# Mutating an antibody Fv against a transcriptional repressor

## The starting design

The starting design was an antibody Fv set against a mostly helical surface of a transcriptional repressor from an unclassified Candidatus Epulonipiscium. The target sequence may be just one domain of that protein.

Target: MAYNTKNRQQLLEIIKSQKDRYIAIDEIHAALEKQNIKMSLSTIYRYIDYLQEENLVSQYIDVNDKKSYFRYIGDNPDCKQHLHLKCTQCGITIHLPPDTLNQDNIQDFKIEYNSSIINGICKNCQ

Starting Fv: VH: EVQLQQSGAELVRPGASVKLSCTASGFDFTRGAMHWVKQRPEQGLEWIGRILTGNGQTRYAPKFQDKATITADTSSNTAYLQLSSLTSEDTAVYYCTRRSEDSDVYMAYWGQGTTLTVSS VL: DIQMTQTTSSLSASLGDRVTISCRASQDIENRLNWYQQKPDGTVKLLIYYSSTLQSGVPSRFSGSGSGTDYSLTISNLEQEDIATYFCQQDDEYPFTFGGGTKLEIK

Backbone model:
Amino acid sequence: MAYNTKNRQQLLEIIKSQKDRYIAIDEIHAALEKQNIKMSLSTIYRYIDYLQEENLVSQYIDVNDKKSYFRYIGDNPDCKQHLHLKCTQCGITIHLPPDTLNQDNIQDFKIEYNSSIINGICKNCQ
Amino acid sequence: EVQLQQSGAELVRPGASVKLSCTASGFDFTRGAMHWVKQRPEQGLEWIGRILTGNGQTRYAPKFQDKATITADTSSNTAYLQLSSLTSEDTAVYYCTRRSEDSDVYMAYWGQGTTLTVSS
Amino acid sequence: DIQMTQTTSSLSASLGDRVTISCRASQDIENRLNWYQQKPDGTVKLLIYYSSTLQSGVPSRFSGSGSGTDYSLTISNLEQEDIATYFCQQDDEYPFTFGGGTKLEIK
């Protein structure tokens, strides 16, 4: 409990405020600076490690830009079993319903839902 | 109590692969991370990487990115370290480690170590 | 990568002595420095974390100090059981890195 600081809680709130959107480290850092919270990148990563270890935040690494993205999952653990669509233009991410792909295995591959995302272009960006 | 029980010593040939195991007890295995550390007598301790056991996500030190694969099985509370394309440089003792629940330290508890010998 | 340097690779001391083991980081690690003890049988135990915080169950004759790039472990009133190799380790940034170790021998 001694390690749950005001700054760590504020970082969590920034991630939660994105709702269905993944947020990158640079965006988290910028949001903290707008709130006059000075936090080193190493400290941001360390707080995110804690949140991931507690199963409150998930990470996705985008194959196109090679950046890590983070999303709050503490209220919806079922997100671990869903694929996500990400708009490559605006960054909006939506959950595919569990029944959209009726197979956990494709071509004898086990789908790793935590690290898989489907990139596309949303209606608003078309 | 916290226990990390590692698999027994391995003697393998160059070019082969090996999979080492670390079975955990005394904690909620689905929370936190399991780390792996390599120790060679002349080279000291090297952090290999870790897995977040709740979702399977991994991170590796750059020099191990193409050598090591860390996995976990939450049904057996076991973490694994797979090493591929073995060479004499992989001869070492390998430790699994885990965080304390009471402190902000990543590698608080250590397994007993597994000796890997790669020999022609 | 953050390089951790323990310039003293071995020390000899007598029972009851006070010894200090130094560790230097290649950059400021914000007190994210841990000390480990490795016994001759290979057993590894955390002694100190966050530069100076004593791990539960570790005798109070162990203490840590330092900040920025320079850290030290002090063992007062050496006992036979303190024969070991001592490693510093930073966990400020990935990849985590260790010092080369300091082997402590008792005369």

Every structure and outcome here came from computation, and nothing was measured. Residues are numbered sequentially along each chain, not by an antibody convention.

The heavy chain faced an acidic stretch of the target. Heavy Arg31, Arg50 and Arg99 formed salt bridges with target Glu54, Asp49 and Glu53, respectively. Heavy Gly32 made a backbone hydrogen bond with target Glu53, and heavy Ala33 lay against the same residue. Heavy Leu52 and Gln57 met target Gln52, while heavy Asp104 rested on target Tyr3.

Heavy Tyr106 and light Tyr94 both hydrogen-bonded to target Asp49. Target Arg46 sat among heavy Tyr106, light Asp92 and light Arg32.

A script chose the mutations. Each design was built on, and compared with, the best one so far, called the template.

## Design 1: heavy Q57E, light D92L

Heavy Q57E with light D92L gave a much poorer predicted binder. In the template, heavy Gln57 in CDR-H2 hydrogen-bonded to target Gln52 and the backbone of target Gln59. Light Asp92 in CDR-L3 formed a hydrogen bond with target Ser42 and a salt bridge with target Arg46.

Glutamate lacks glutamine's side-chain donor, and leucine has no polar side-chain group. Weakening both sites at once may have been too costly, but no reliable pose emerged to show this. The template was kept.

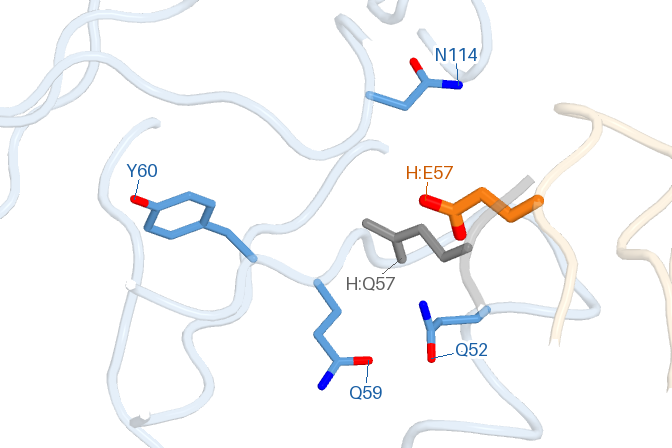
Heavy Q57E near target Gln52, Gln59, Tyr60 and Asn114, with the old side chain gray, the new one orange and the target residues blue. In every panel, a dashed line is a polar contact in that particular model; the text follows the consensus of the predictions, so the two can differ.

## Design 2: heavy Q57E, light D92F

Pairing heavy Q57E with light D92F was strongly disfavored by the calculation. The same polar contacts were at stake, with an aromatic ring now replacing the aspartate beside target Ser42 and Arg46. The Fv again could not be placed with confidence. Since both designs shared Q57E and removed the aspartate, neither change could be singled out.

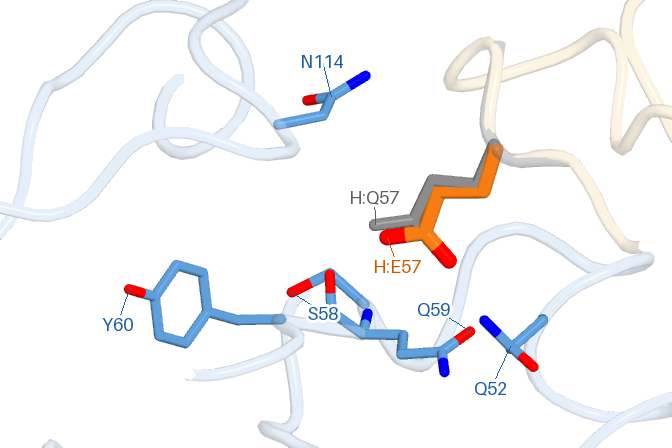
Heavy Q57E laid onto the template's pose, near target Gln52, Ser58, Gln59, Tyr60 and Asn114.

## Design 3: heavy L52I, light D92L

Heavy L52I with light D92L was predicted to be beneficial. In CDR-H2, heavy Leu52 had packed against target Gln52, and isoleucine reached target Glu53 as well. Its different branching probably suited the aliphatic parts of those side chains. Light Leu92 gave up the salt bridge, but lay against target Ser42 and hydrogen-bonded to target Arg46 through its own backbone.

D92L had also been in design 1, so its effect or tolerance evidently depended on the accompanying mutation. Neither change was tested alone, and both were carried into the new template.

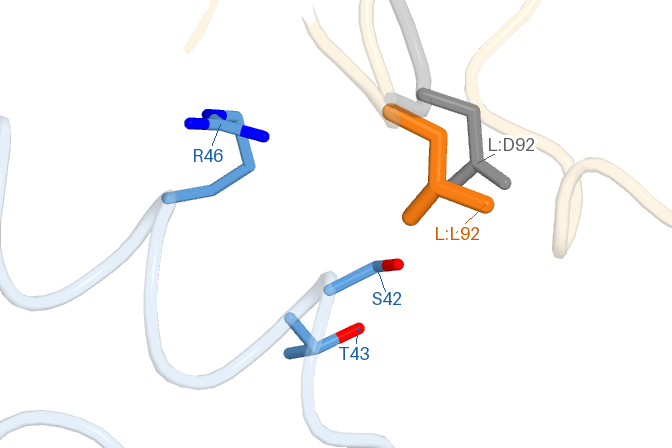
Light D92L beside target Ser42, Thr43 and Arg46.

## Design 4: heavy I52K/Q57E/V105G

The predicted effect of heavy I52K/Q57E/V105G was strongly negative. Lysine put a flexible, charged chain where heavy Ile52 had packed against target Gln52 and Glu53. Heavy Gln57 only grazed the target in this template, and heavy Val105 had no consistent contact, although glycine there could have loosened CDR-H3. With no dependable pose, lost packing and added flexibility were only possible explanations.

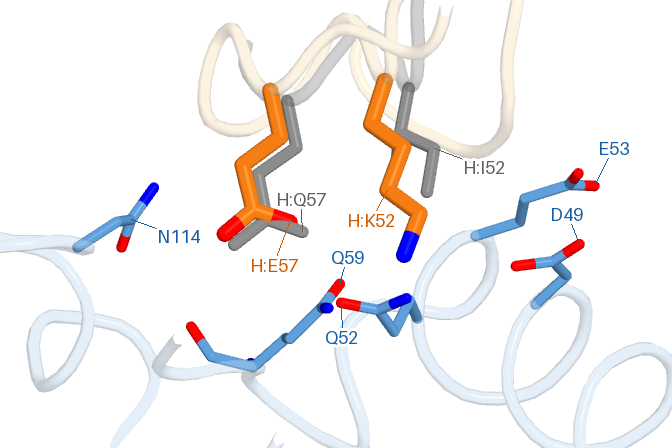
Heavy I52K/Q57E laid onto the template's pose, near target Asp49, Gln52, Glu53, Gln59 and Asn114.

## Design 5: heavy G54R, light D91F/Y94A

Heavy G54R with light D91F/Y94A was expected to hurt greatly. Light Tyr94 had covered target Arg46 and Asp49 and hydrogen-bonded to the latter, which alanine's methyl group could not replace. Heavy Gly54 and light Asp91 had only brushed target Asn55 and Arg46, respectively, and both became far bulkier. The binding mode was left unresolved, so crowding could not be separated from loss of the tyrosine.

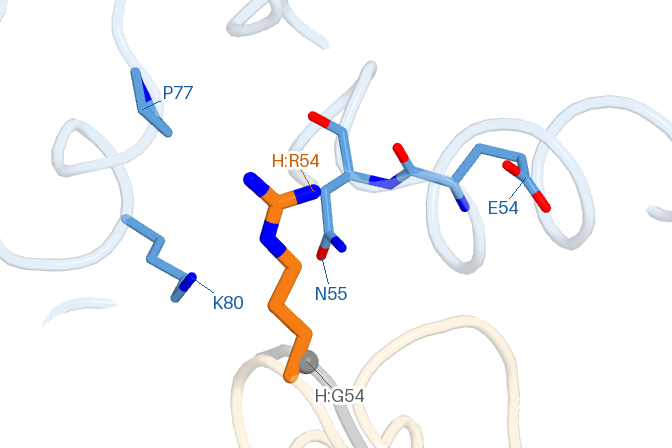
Heavy G54R laid onto the template's pose, near target Glu54, Asn55, Pro77 and Lys80.

## Design 6: heavy A33W/Y106F, light Y50R

The calculation heavily disfavored heavy A33W/Y106F with light Y50R. Heavy Ala33 in CDR-H1 had sat against target Glu53, where tryptophan may not have had room. Heavy Tyr106, which lay on target Arg46, kept its ring but lost its hydroxyl. Light Tyr50 in CDR-L2, which lay on target Met1, became charged. No trustworthy complex was obtained, and the template stood.

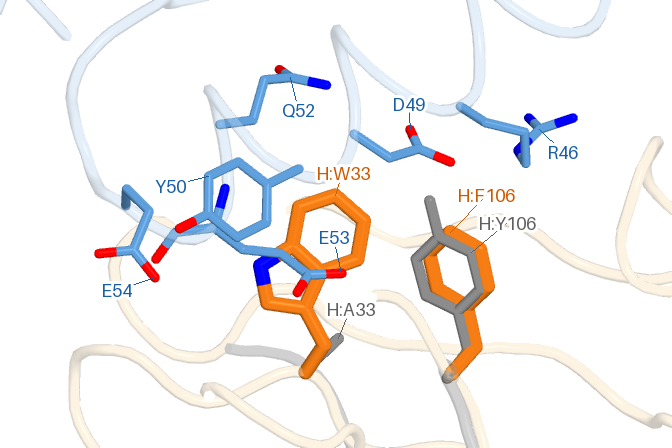
Heavy A33W/Y106F laid onto the template's pose, near target Arg46, Asp49, Tyr50, Gln52, Glu53 and Glu54.

## Design 7: heavy Q57F/R99F, light L92P

Heavy Q57F/R99F with light L92P produced a far poorer predicted binder. Heavy Arg99 in CDR-H3 had packed against target Tyr50 and formed salt bridges with target Glu53 and Glu54, a charge pairing that phenylalanine cannot supply. Proline could have reshaped the backbone through which light Leu92 bonded to target Arg46. Heavy position 57 gained a ring where contact had been faint. The pose was too uncertain to apportion the loss.

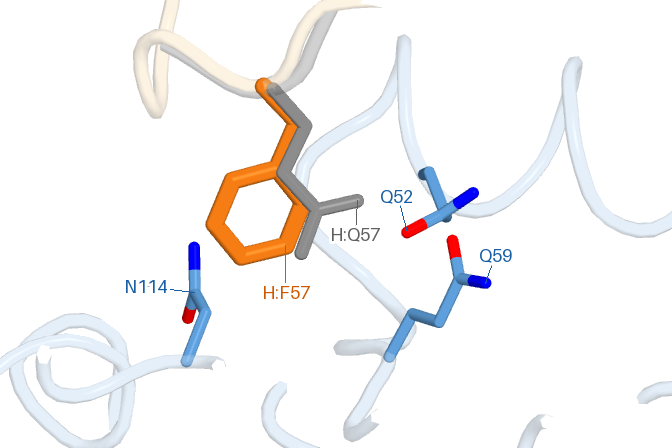
Heavy Q57F laid onto the template's pose, near target Gln52, Gln59 and Asn114.

## Design 8: heavy G54A/R99K/D104V

Heavy G54A/R99K/D104V was predicted to be strongly deleterious. Valine removed the carboxylate with which heavy Asp104 had paired with target Arg8. Lysine kept the charge at heavy position 99, but lacked the broad guanidinium group that may have helped span target Glu53 and Glu54. Alanine added a methyl group near target Asn55. Without a credible pose these remained inferences, and the template was unchanged.

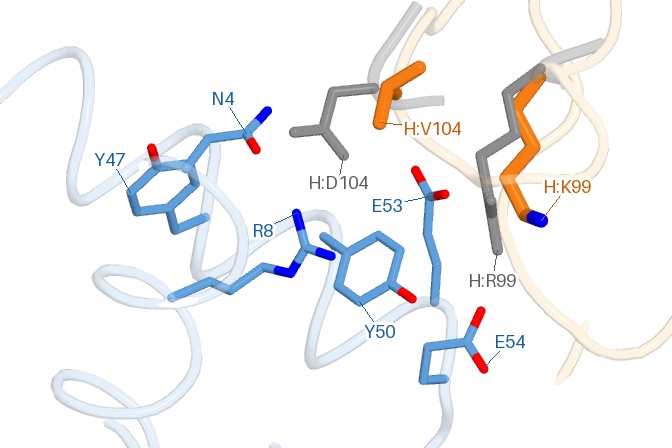
Heavy R99K/D104V laid onto the template's pose, near target Asn4, Arg8, Tyr47, Tyr50, Glu53 and Glu54.

## Design 9: light T53Y/E93L/F96Y

Light T53Y/E93L/F96Y had a large negative predicted effect. Light Glu93 had hydrogen-bonded to target Ser42, whereas leucine only packed against it. Light Tyr53 lost the threonine's faint contact with target Met1, and light position 96 traded a glancing contact with target Arg46 for one with target Asp49.

Elsewhere, heavy Tyr106 gained packing on target Glu53, and light Tyr50 on target Tyr3. The lost hydrogen bond may have mattered, but the contacts did not explain so large a drop.

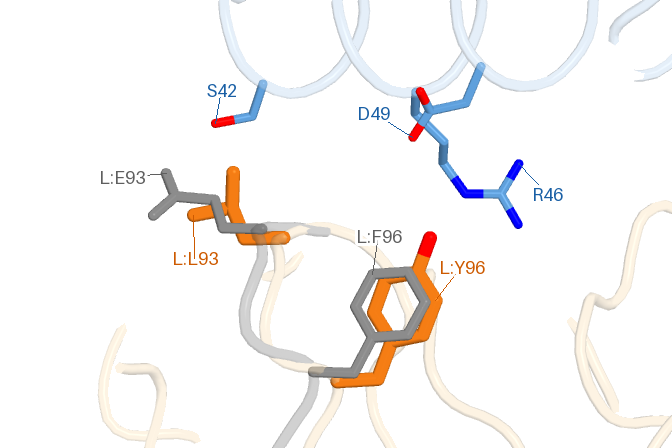
Light E93L/F96Y beside target Ser42, Arg46 and Asp49.

## Design 10: heavy Y106S, light D91N/Y94S

Heavy Y106S with light D91N/Y94S was expected to hurt severely. Both tyrosines had packed against target Arg46, and light Tyr94 had also engaged target Asp49. Serine keeps a hydroxyl but has neither the reach nor the flat surface of tyrosine. D91N also removed a negative charge near target Arg46. The arginine's surroundings were probably stripped too far, though no firm placement of the Fv was available to check.

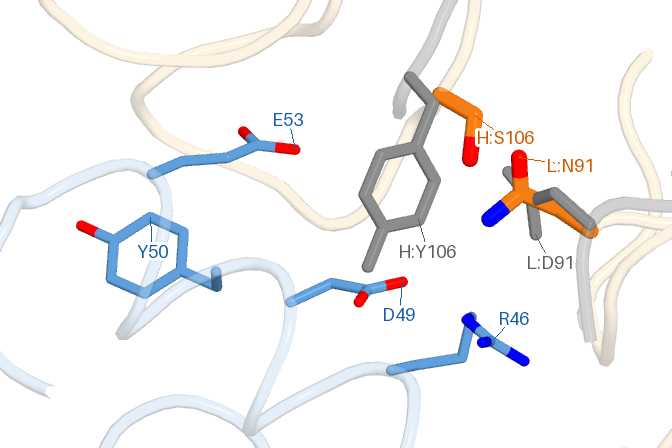
Heavy Y106S and light D91N laid onto the template's pose, near target Arg46, Asp49, Tyr50 and Glu53.

## Design 11: heavy A33D/I52V, light Y94F

Heavy A33D/I52V with light Y94F was a much poorer predicted binder. Aspartate at heavy position 33 brought a negative charge next to target Glu53. Valine shortened the side chain that had lain on target Gln52 and Glu53, and light Phe94 lacked the hydroxyl for bonding to target Asp49. Any of these could have contributed, and the prediction did not settle on a pose. Design 3 remained the template.

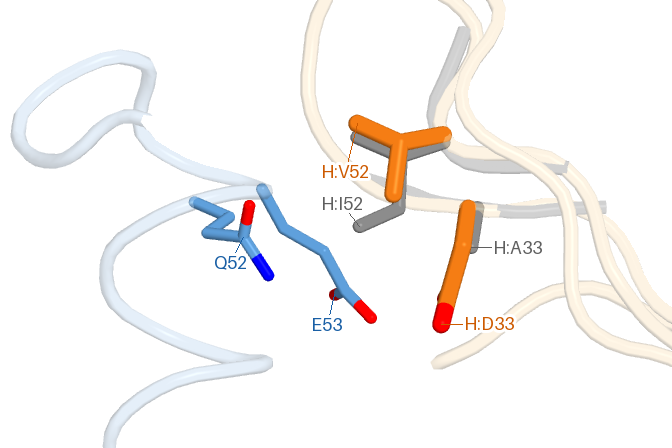
Heavy A33D/I52V laid onto the template's pose, near target Gln52 and Glu53.

## Design 12: heavy G54N/S100R, light R32F

Heavy G54N/S100R with light R32F was favored by the calculation. Light Arg32 in CDR-L1 had packed against target Arg46 despite their like charges. Phenylalanine kept that packing and extended it to target Thr43, presumably without the repulsion.

Heavy Asn54 hydrogen-bonded to the backbone of target Gln52 and Glu53 and packed against target Asn55, which glycine had only skimmed. A short amide may suit this helix end better than arginine or alanine, though those came with other mutations. Heavy position 100 had no consistent target contact before or after.

Heavy Asp104 gained a backbone hydrogen bond to target Arg46, and heavy Tyr106 gained packing on target Tyr50 and a hydrogen bond to its backbone. Heavy Thr30 lost its backbone bond to target Asn55. The mutations shared the credit and all entered the new template.

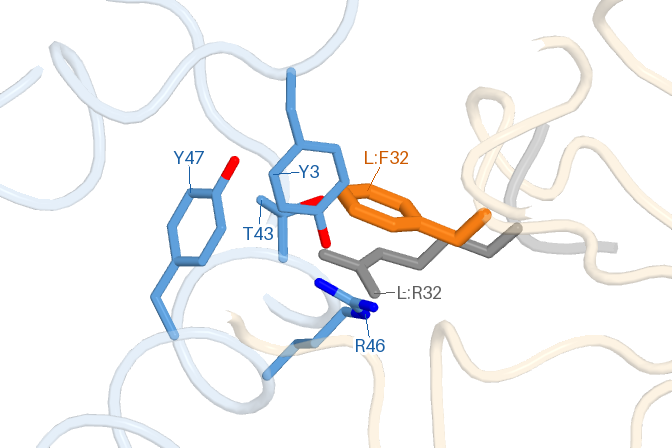
Light R32F beside target Tyr3, Thr43, Arg46 and Tyr47.

## Design 13: heavy Q57E, light E93Q

Heavy Q57E with light E93Q was predicted to be neutral. Heavy Gln57 hydrogen-bonded to target Gln52 in this template, while glutamate only grazed target Gln52 and Asn114. Light Gln93 preserved the hydrogen bond to target Ser42, suggesting that this contact needed no charge.

Q57E was therefore not damaging in every setting. Its earlier results may have reflected the accompanying mutations or the different templates. Neither change was kept.

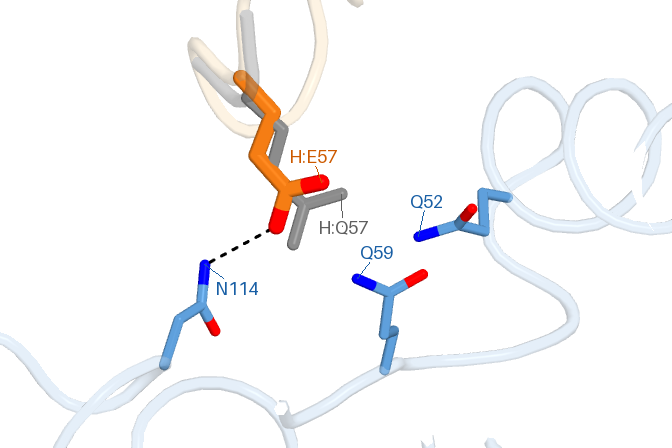
Heavy Q57E beside target Gln52, Gln59 and Asn114.

## Design 14: heavy Q57E/M107L, light E93Q

Heavy Q57E/M107L with light E93Q left predicted binding about the same. Heavy Glu57 again lacked the hydrogen bond to target Gln52, and light Gln93 again held target Ser42. Neither methionine nor leucine at heavy position 107 made lasting contact with the target. Heavy Ile52 lost its packing on target Gln52, and heavy Tyr106 its packing on target Tyr50, at no evident cost. The template was retained.

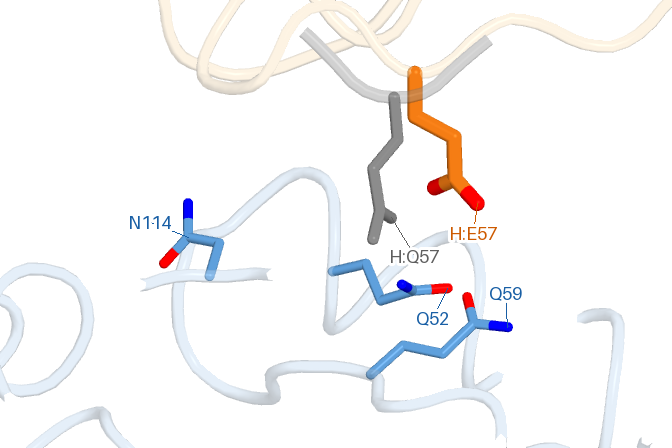
Heavy Q57E near target Gln52, Gln59 and Asn114.

## The final design

Design 12 was the best overall, carrying heavy L52I/G54N/S100R and light R32F/D92L. It was a far better predicted binder than the starting design, with a moderately confident modelled interface.

Final Fv: VH: EVQLQQSGAELVRPGASVKLSCTASGFDFTRGAMHWVKQRPEQGLEWIGRIITNNGQTRYAPKFQDKATITADTSSNTAYLQLSSLTSEDTAVYYCTRRREDSDVYMAYWGQGTTLTVSS VL: DIQMTQTTSSLSASLGDRVTISCRASQDIENFLNWYQQKPDGTVKLLIYYSSTLQSGVPSRFSGSGSGTDYSLTISNLEQEDIATYFCQQDLEYPFTFGGGTKLEIK

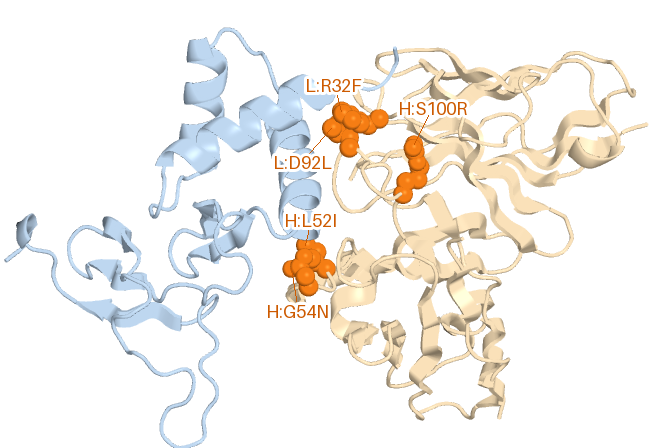
The final complex, with the target pale blue, the Fv pale orange and the side chains that differ from the start shown as orange spheres.

## What the target wants from a binder

The predictions favored positive charge opposite the target's acidic stretch, with heavy Arg50 at target Asp49, heavy Arg31 at target Glu54, and heavy Arg99 at target Glu53 and Glu54. Nearby, they favored a small heavy Ala33, a branched hydrophobic heavy Ile52 and a backbone-bonding heavy Asn54.

Around target Arg46, the preferred arrangement combined rings and acids. Light Phe32 and heavy Tyr106 packed against it, while light Asp91 and heavy Asp104 formed salt bridges. Heavy Asp104 also reached target Arg8 and the rings of target Tyr3, Tyr47 and Tyr50. Light Tyr94 supplied a ring and a hydroxyl to target Asp49. At target Ser42, the predictions favored leucine at light position 92 and a hydrogen-bonding glutamate or glutamine at light position 93.

The calculation disfavored designs that replaced heavy Arg99, Asp104 or Tyr106 or light Tyr94, or that put bulk or negative charge at heavy position 33. Mutations always came in groups, so these are reasons for caution at those positions, and none shows that a single residue is indispensable.